The target is the molecular chaperone TorD from Tropicimonas.

Target sequence: MTVSTEDRQQIDRWLAGLFLGEVDREAIDLYRGADGAALLDQLAALPSLAPLVAALRETVCTDQDPDSLRLDLAAAYGKLFLTGGPRAVPLFASAYLSERGLLMQEPARQSAVVLSQLDMSPPPGFREPLDHIGIELNILAELAGGRGDAGLTEASYLRDHLLTWVPTLAALCARLAPIPLYRELGPATLAWLRAVETQLAVAA

Starting nanobody, numbered sequentially along the chain: EVQLQASGGGLVQAGGSLRLSCAASRSTSGFIIMGWYRQAPGKQRELVASIILSGKTYYPDSVKGRFAISRDNAENTVYLQMNSLKPEDTAVYYCNTWVDGRNRFWGQGTQVTVSS

Predicted structure:
Amino acid sequence: MTVSTEDRQQIDRWLAGLFLGEVDREAIDLYRGADGAALLDQLAALPSLAPLVAALRETVCTDQDPDSLRLDLAAAYGKLFLTGGPRAVPLFASAYLSERGLLMQEPARQSAVVLSQLDMSPPPGFREPLDHIGIELNILAELAGGRGDAGLTEASYLRDHLLTWVPTLAALCARLAPIPLYRELGPATLAWLRAVETQLAVAA
Amino acid sequence: EVQLQASGGGLVQAGGSLRLSCAASRSTSGFIIMGWYRQAPGKQRELVASIILSGKTYYPDSVKGRFAISRDNAENTVYLQMNSLKPEDTAVYYCNTWVDGRNRFWGQGTQVTVSS
Repeated sequence: MTVSTEDRQQIDRWLAGLFLGEVDREAIDLYRGADGAALLDQLAALPSLAPLVAALRETVCTDQDPDSLRLDLAAAYGKLFLTGGPRAVPLFASAYLSERGLLMQEPARQSAVVLSQLDMSPPPGFREPLDHIGIELNILAELAGGRGDAGLTEASYLRDHLLTWVPTLAALCARLAPIPLYRELGPATLAWLRAVETQLAVAA
Repeated sequence: EVQLQASGGGLVQAGGSLRLSCAASRSTSGFIIMGWYRQAPGKQRELVASIILSGKTYYPDSVKGRFAISRDNAENTVYLQMNSLKPEDTAVYYCNTWVDGRNRFWGQGTQVTVSS
């Protein structure tokens, strides 16, 4: 059940990528190929990720024309995560932790401070609040690799900056997502973060 | 972005060995898949080896037991050791990585020629 530091970093970044944008043609081609299938086999061996891997295979590893599939996935991603509204799932901590759900909140400022401390930058052209779950998962990956200090560790960041709101995000994904991939993405991310939390507590 | 530099190709006699290298422009510890593909004239590009996550490997039957992929994170480099080479292994070899679950990058090809 213990997951190596390198694998935790890689899994954090894999999950971050699934939140940061659509499953594009390059990703579809990879998942349908032999090395993508082998990656999915390895990830499915982790109980926290097995439901997400199954949903990803059901969604992507089909006979559907890959260009047509890409358009369907882009539409699903945009409708669920980008367009807003009562049936959308916000991907930013401030949407969950604010009394009014305002996007201009303290969590985004805290992310900016942490990124600066770690000498990290958001992707070029990134225009969403810096407390986006994809940004936070990339921060967690760097902290797993030992980049933090006594006041900023993988364990403390997970507790104070992810587990405060990801449970609610996971519940919304499970209720509102129209396709299996995005229905399982939130719950699996939560299960993964809780598995990491348990592992780090035992090692302490 | 990621830049990949493949090297180590050349001419070798059947039964011989070569070691290909793929140096990355940034740390490889964040790469979910690093792999080697090959393309012979008139054929489709095919996977020959992958390292998945921190160290699990995959090989198709055509090279299993003869090729070995390895990673050196201190050098940000992935290697392909090719043994017992056959004329049908003649191809341009490309390294490839998939980073952060979204971005796939390819290196320039290196020619491997196996003479009978």

All structures and binding outcomes here are predictions from computed interfaces, not measurements.

What happens with leucine in place of the binder's Ile33 (CDR1), glycine in place of Ser54 (CDR2) and isoleucine in place of Arg102 (CDR3)? On the target, Ile33 touches Leu30, Asp35 and Leu39; Ser54 touches Glu6 and hydrogen-bonds to Asp7 and Gln10; Arg102 lies against Gly17 and bonds to the Gly21 and Glu22 backbone.

Prediction: The effect is positive, and all three substitutions are carried forward. Leu33 touches only the target's Asp35, Gly54 keeps a backbone bond to Asp7, and Ile102 meets Gly17 and Val23. That nonpolar patch may suit isoleucine, but no substitution can be credited alone.

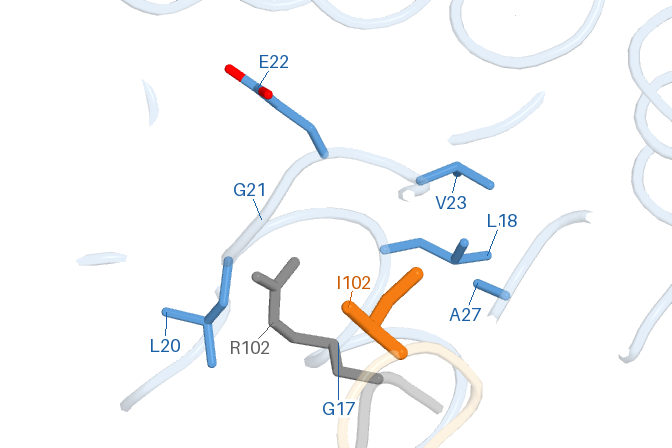
Isoleucine in place of Arg102 near the target's Gly17, Gly21 and Val23, with the old side chain gray, the new one orange and target residues blue. These views use one predicted model apiece and draw its polar contacts as dashes; some don't hold up in repeat predictions, and the text doesn't count them.

How does a mutant fare with aspartate in place of Gly30 (CDR1), serine in place of Tyr58 (CDR2) and tyrosine in place of Ile102? Gly30's backbone bonds to the target's Glu6 and Arg13, Tyr58 touches its Ala34, and Ile102 its Gly17 and Val23.

Prediction: It is expected to bind far worse than the best design so far. No reliable binding position emerges, so contacts cannot identify the cause.

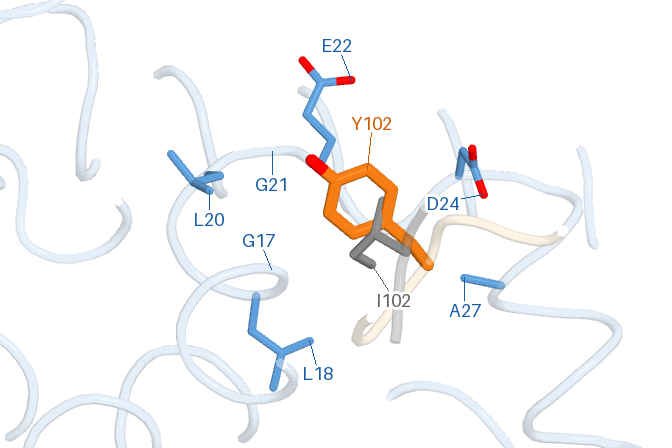
Tyrosine in place of Ile102, near the target's Gly17, Leu18 and Glu22.

What about tyrosine in place of Phe31 and phenylalanine in place of Ile32 (both CDR1), with methionine in place of Leu53 (CDR2)? On the target, Phe31's backbone bonds to Gln10, Ile32 touches Gln10, Trp14 and Leu39, and Leu53 nestles among Asp7, Gln10, Ile11, Gln42 and Leu43.

Prediction: These substitutions are predicted to diminish binding. Tyr31 adds the target's Arg13, Phe32 loses Gln10, and Met53 keeps leucine's partners while adding a backbone bond to Gln42. The binder's Leu33 and Lys56 lose contacts, perhaps because the new shapes shift the fit.

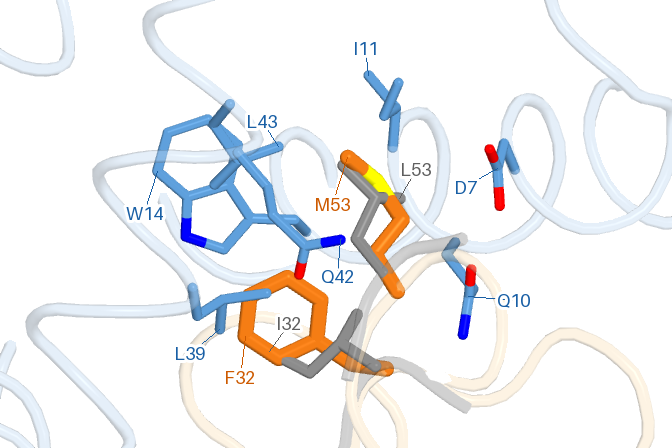
Methionine in place of Leu53 and phenylalanine in place of Ile32, with the target's Gln10, Trp14, Leu39 and Gln42.

What does histidine in place of Phe31 do alone? Phe31 engages the target's Gln10 through its backbone.

Prediction: The mutant is predicted to bind better and becomes the best design so far. His31 keeps that bond. Elsewhere, the binder's Ser50 gains a hydrogen bond to the target's Asp35, while Gly30 loses one to Glu6. Any benefit of the smaller, more polar ring is probably indirect.

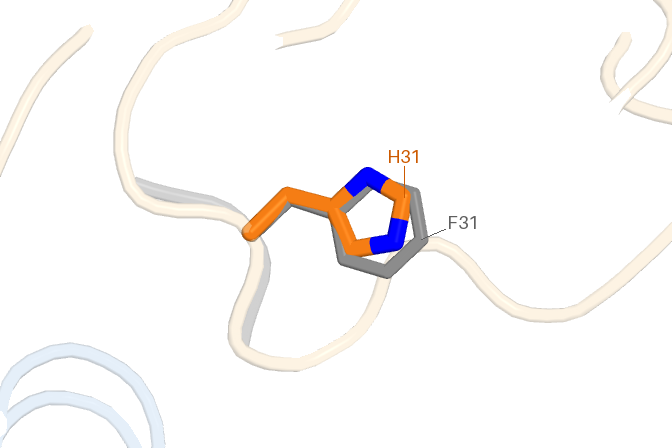
Histidine in place of Phe31, with no target residue close enough to draw.

What follows from tyrosine in place of Gly54, whose backbone bonds to the target's Asp7?

Prediction: Binding is expected to be about the same, and glycine stays. Tyr54 preserves the bond and leans on the target's Asp7 and Gln42. There seems to be room for a ring, but little reward from these polar neighbors.

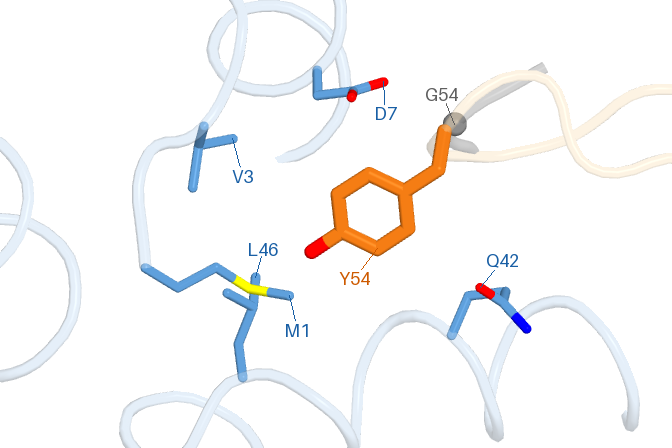
Tyrosine in place of Gly54, near the target's Asp7, Gln42 and Leu46.

How does lysine in place of Arg104 (CDR3) compare? The arginine forms salt bridges with the target's Asp24 and Glu26.

Prediction: The predicted effect is strongly negative. Lys104 still touches the target's Glu26 but forms neither bridge. The binder's Trp106 also loses a hydrogen bond to Glu26, and Ile102 leaves the target's Val23. Arginine's broad guanidinium group may position this loop in a way lysine cannot.

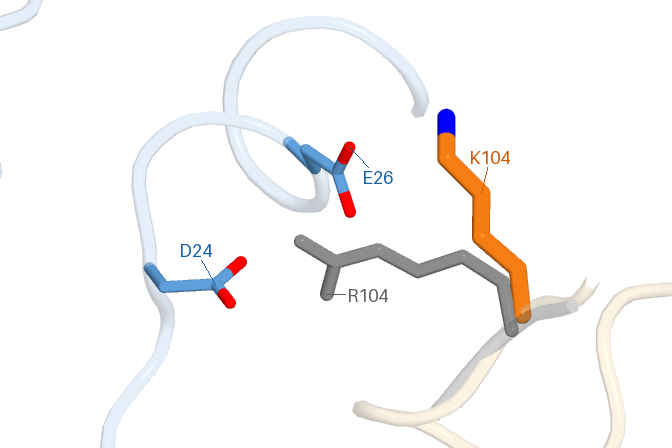
Lysine in place of Arg104, beside the target's Asp24 and Glu26.

What is the effect of alanine in place of Leu33, which rests against the target's Asp35?

Prediction: The mutant is predicted to bind worse. Ala33 has no lasting target contact, and the binder's Ser29, Ser50 and Ile52 lose their links to the target's Arg13, Asp35 and Leu39, respectively. Leucine's bulk probably supports the surrounding interface.

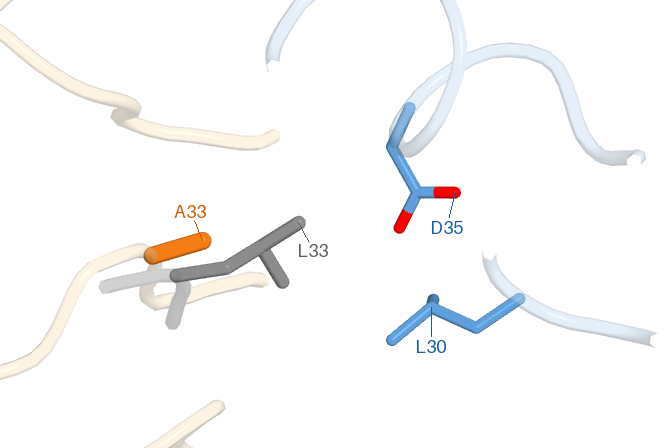
Alanine in place of Leu33, near the target's Leu30 and Asp35.

What about lysine in place of Ile32, which sits against the target's Gln10, Trp14 and Leu39?

Prediction: This is predicted to diminish binding sharply, and the complex cannot be modeled with confidence. A likely reason is the cost of burying a charge against tryptophan and leucine.

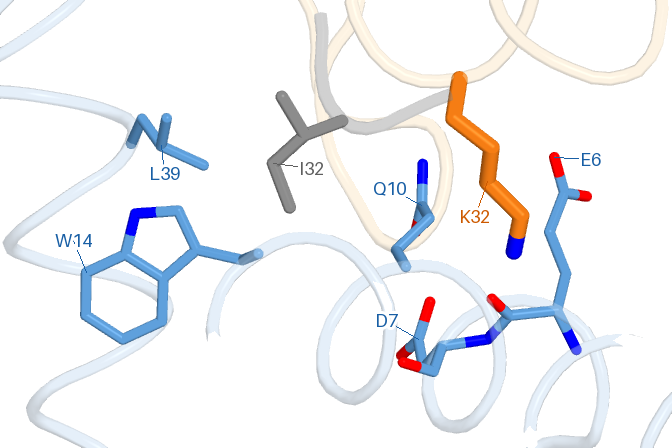
Lysine in place of Ile32, overlaid on the earlier design's pose near the target's Gln10, Trp14 and Leu39.

How does isoleucine in place of Tyr58 fare? The tyrosine now touches the target's Ala34 and Asp35.

Prediction: It is predicted to boost binding and is carried forward. Ile58 meets the target's Asp35 and Ala38, and Leu53 gains a backbone bond to Gln42. A compact nonpolar side chain may sit better against this helix. The binder's Arg104 loses its salt bridges, so they are apparently not essential in themselves.

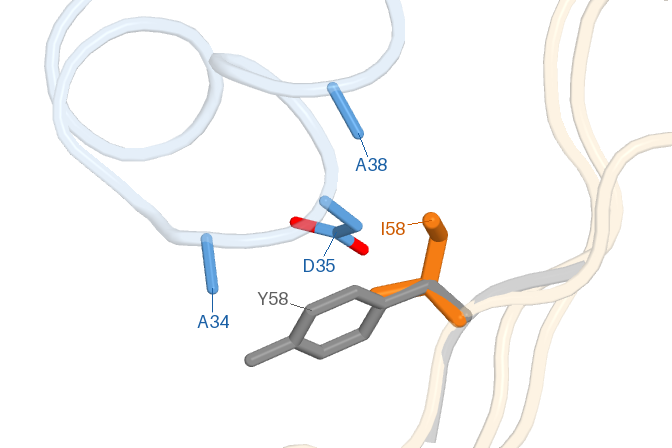
Isoleucine in place of Tyr58, beside the target's Ala34, Asp35 and Ala38.

What happens with valine in place of Leu53? Besides its backbone bond to the target's Gln42, leucine contacts Asp7, Gln10, Ile11, Gln42 and Leu43.

Prediction: The mutant is predicted to bind far worse. Val53 keeps the bond but otherwise touches only the target's Gln10 and Leu39. It is probably too short to reach Ile11 and Leu43.

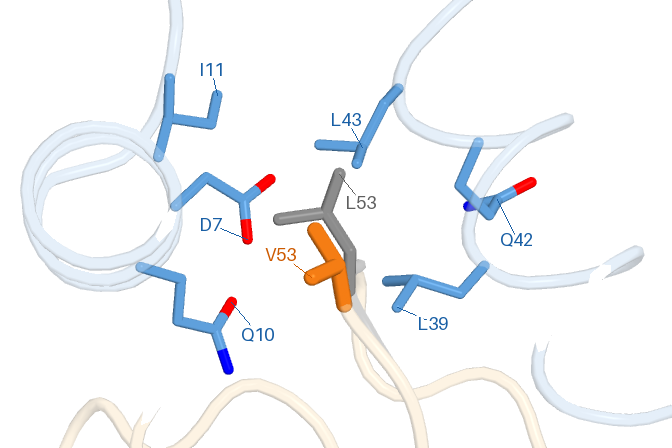
Valine in place of Leu53, among the target's Gln10, Ile11, Leu39 and Leu43.

And lysine in place of Leu53, in that same pocket between the target's helices?

Prediction: The predicted effect is strongly negative. Lys53 retains only the backbone bond. The binder's Gly54 and Lys56 lose the target's Asp7 and Gln42, though Arg104 regains its bridge to Asp24. Length seems insufficient when the side chain ends in a charge.

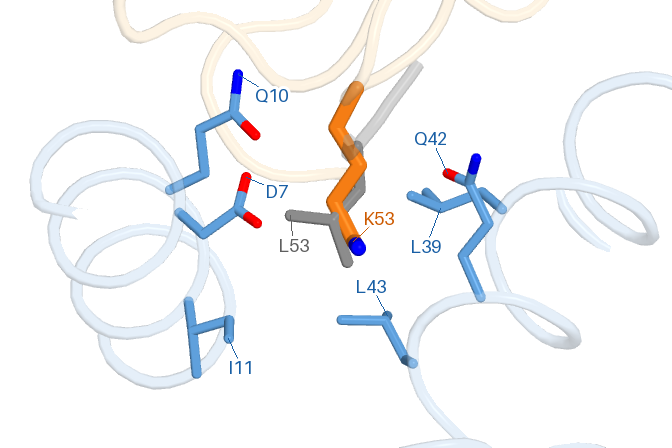
Lysine in place of Leu53, near the target's Asp7, Ile11, Gln42 and Leu43.

What of glycine in place of Leu53, the residue reaching the target's Ile11 and Leu43?

Prediction: Much weaker binding is expected. Gly53 only grazes the target's Gln10, and the binder's His31, Gly54 and Lys56 lose contacts. Together, these mutants suggest that the pocket needs a sizable nonpolar side chain.

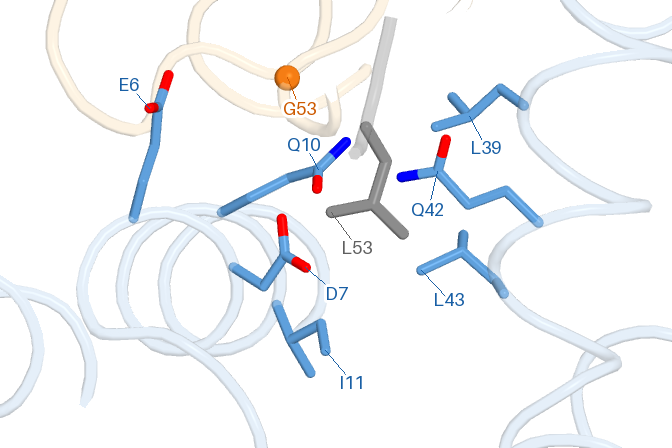
Glycine in place of Leu53, near the target's Gln10, Ile11 and Leu43.

What results from lysine in place of His31, phenylalanine in place of Ile32 and tyrosine in place of Ser50 (CDR2)? On the target, His31's backbone bonds to Gln10, Ile32 touches Gln10, Trp14 and Leu39, and Ser50 hydrogen-bonds to Asp35.

Prediction: This mutant is predicted to bind far worse, with no dependable placement on the target. The added rings may crowd the interface, but the cause is not isolated.

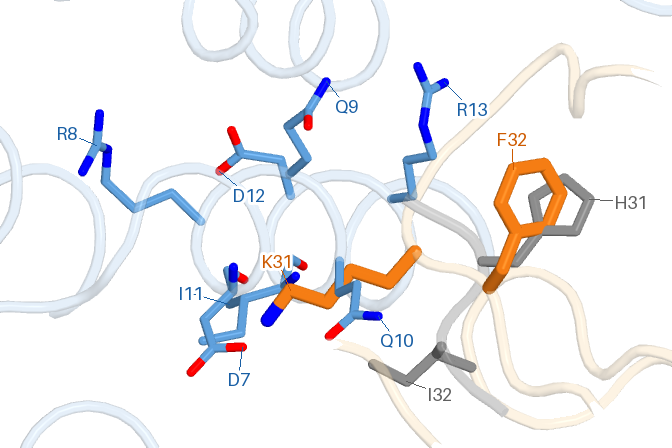
Phenylalanine in place of Ile32 and lysine in place of His31, overlaid on the earlier design's pose near the target's Gln10, Ile11 and Arg13.

What does arginine in place of Lys56 (CDR2) do? The lysine lies against the target's Gln42.

Prediction: The computed effect is roughly neutral, and lysine stays. Arg56 makes the same contact, suggesting that either long, basic side chain serves.

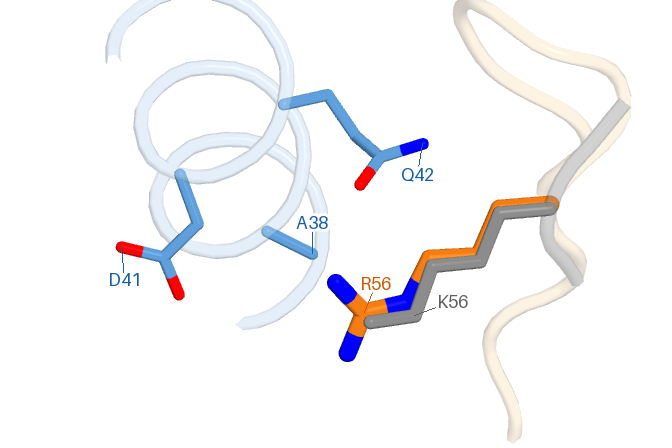
Arginine in place of Lys56, near the target's Ala38, Asp41 and Gln42.

What about valine in place of Gly30 and, in CDR3, isoleucine in place of Trp98 and valine in place of Gly101? On the target, Gly30 brushes Gln9, Gln10 and Arg13, Trp98 covers Glu26, Ala27 and Leu30, and Gly101's backbone bonds to Tyr31.

Prediction: The substitutions are predicted to diminish binding greatly, leaving the binding position uncertain. Losing the broad indole ring or the glycines' flexibility could each contribute.

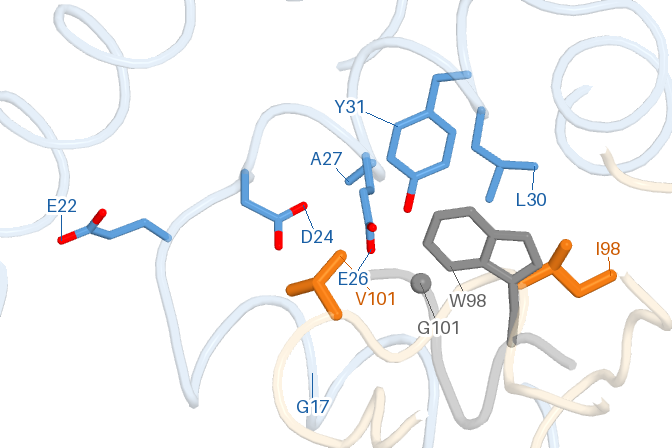
Isoleucine in place of Trp98 and valine in place of Gly101, near the target's Glu26, Ala27, Leu30 and Tyr31.

How does a mutant fare with leucine in place of Ile32, phenylalanine in place of Leu33 and glutamate in place of Asp100 (CDR3)? On the target, Ile32 meets Gln10, Trp14 and Leu39, Leu33 meets Asp35, and Asp100 meets Arg13 and Gly17.

Prediction: The predicted effect is severely negative, and no trustworthy complex emerges. Each substitution preserves polarity, so shape may be the problem, though where is unclear.

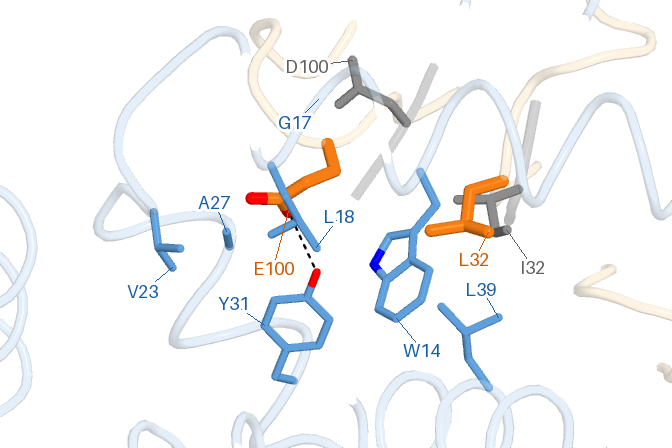
Leucine in place of Ile32 and glutamate in place of Asp100, near the target's Trp14, Gly17 and Leu39.

What follows from isoleucine in place of Val99 (CDR3), which just skims the target's Arg13?

Prediction: Modeled binding is essentially unchanged, and valine stays. Ile99 makes the same faint contact, so the extra carbon probably finds nothing to cover.

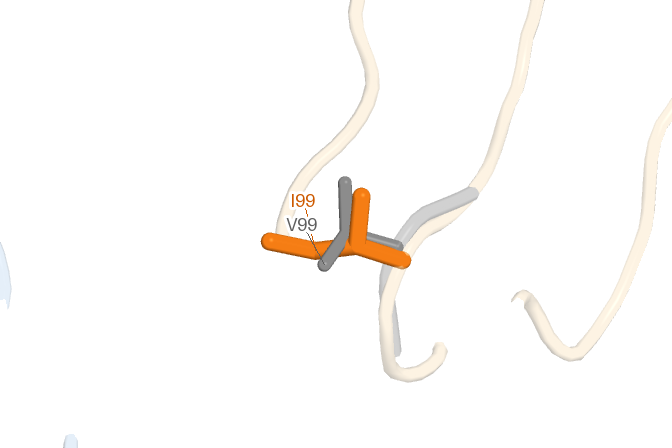
Isoleucine in place of Val99, with no target residue close enough to draw.

What happens with phenylalanine in place of His31, isoleucine in place of Leu33 and arginine in place of Ile102, all starting residues? On the target, His31's backbone bonds to Gln10, Leu33 touches Asp35, and Ile102 touches Gly17, Leu18 and Val23.

Prediction: The mutant is predicted to bind worse. Phe31 keeps the bond, Ile33 shifts to the target's Leu30 and Leu39, and Arg102 trades Leu18 and Val23 for Leu20 and Gly21. Leaving that nonpolar patch may be costly, but histidine's removal could also explain the decline.

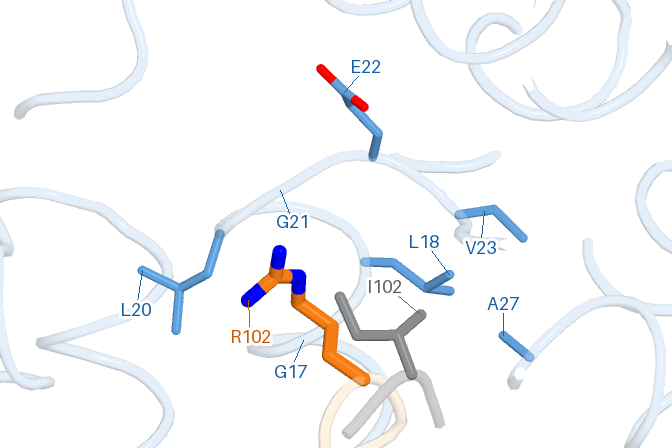
Arginine in place of Ile102, near the target's Gly17, Leu18, Gly21 and Val23.

The best design overall carries His31, Leu33, Gly54, Ile58 and Ile102. Its interface is modeled with confidence, and it is predicted to bind far better than the starting nanobody.

Final sequence: EVQLQASGGGLVQAGGSLRLSCAASRSTSGHILMGWYRQAPGKQRELVASIILGGKTIYPDSVKGRFAISRDNAENTVYLQMNSLKPEDTAVYYCNTWVDGINRFWGQGTQVTVSS

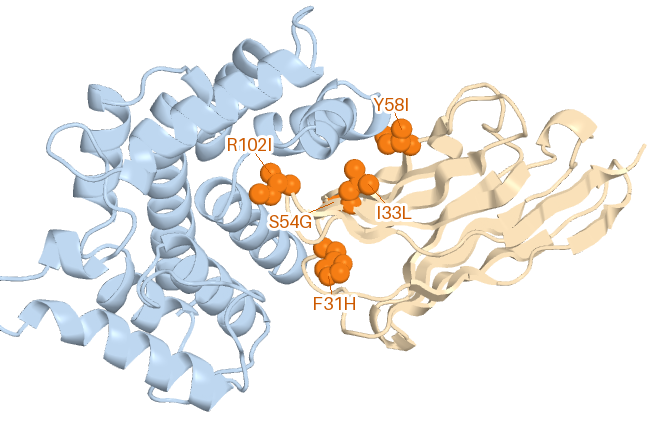
The whole final complex, with the target pale blue, the binder pale orange and side chains that differ from the start as orange spheres.

Against this target, the predictions favor well-fitted nonpolar side chains: leucine at binder position 53 reaching the target's Ile11 and Leu43, isoleucine at 32 against Trp14 and Leu39, leucine at 33 beside Asp35, and isoleucine at 58 against Asp35 and Ala38. They also favor histidine over phenylalanine at 31. The binder's Trp98 over the target's Ala27 and Leu30, Ile102 against Leu18 and Val23, and Ser50 bonded to Asp35 complete the core, though none is varied alone. Position 54 tolerates glycine or tyrosine, 56 lysine or arginine, and 99 valine or isoleucine. The predictions argue against lysine at 32, 53 or 104, and against shortening the side chain at 33 or 53.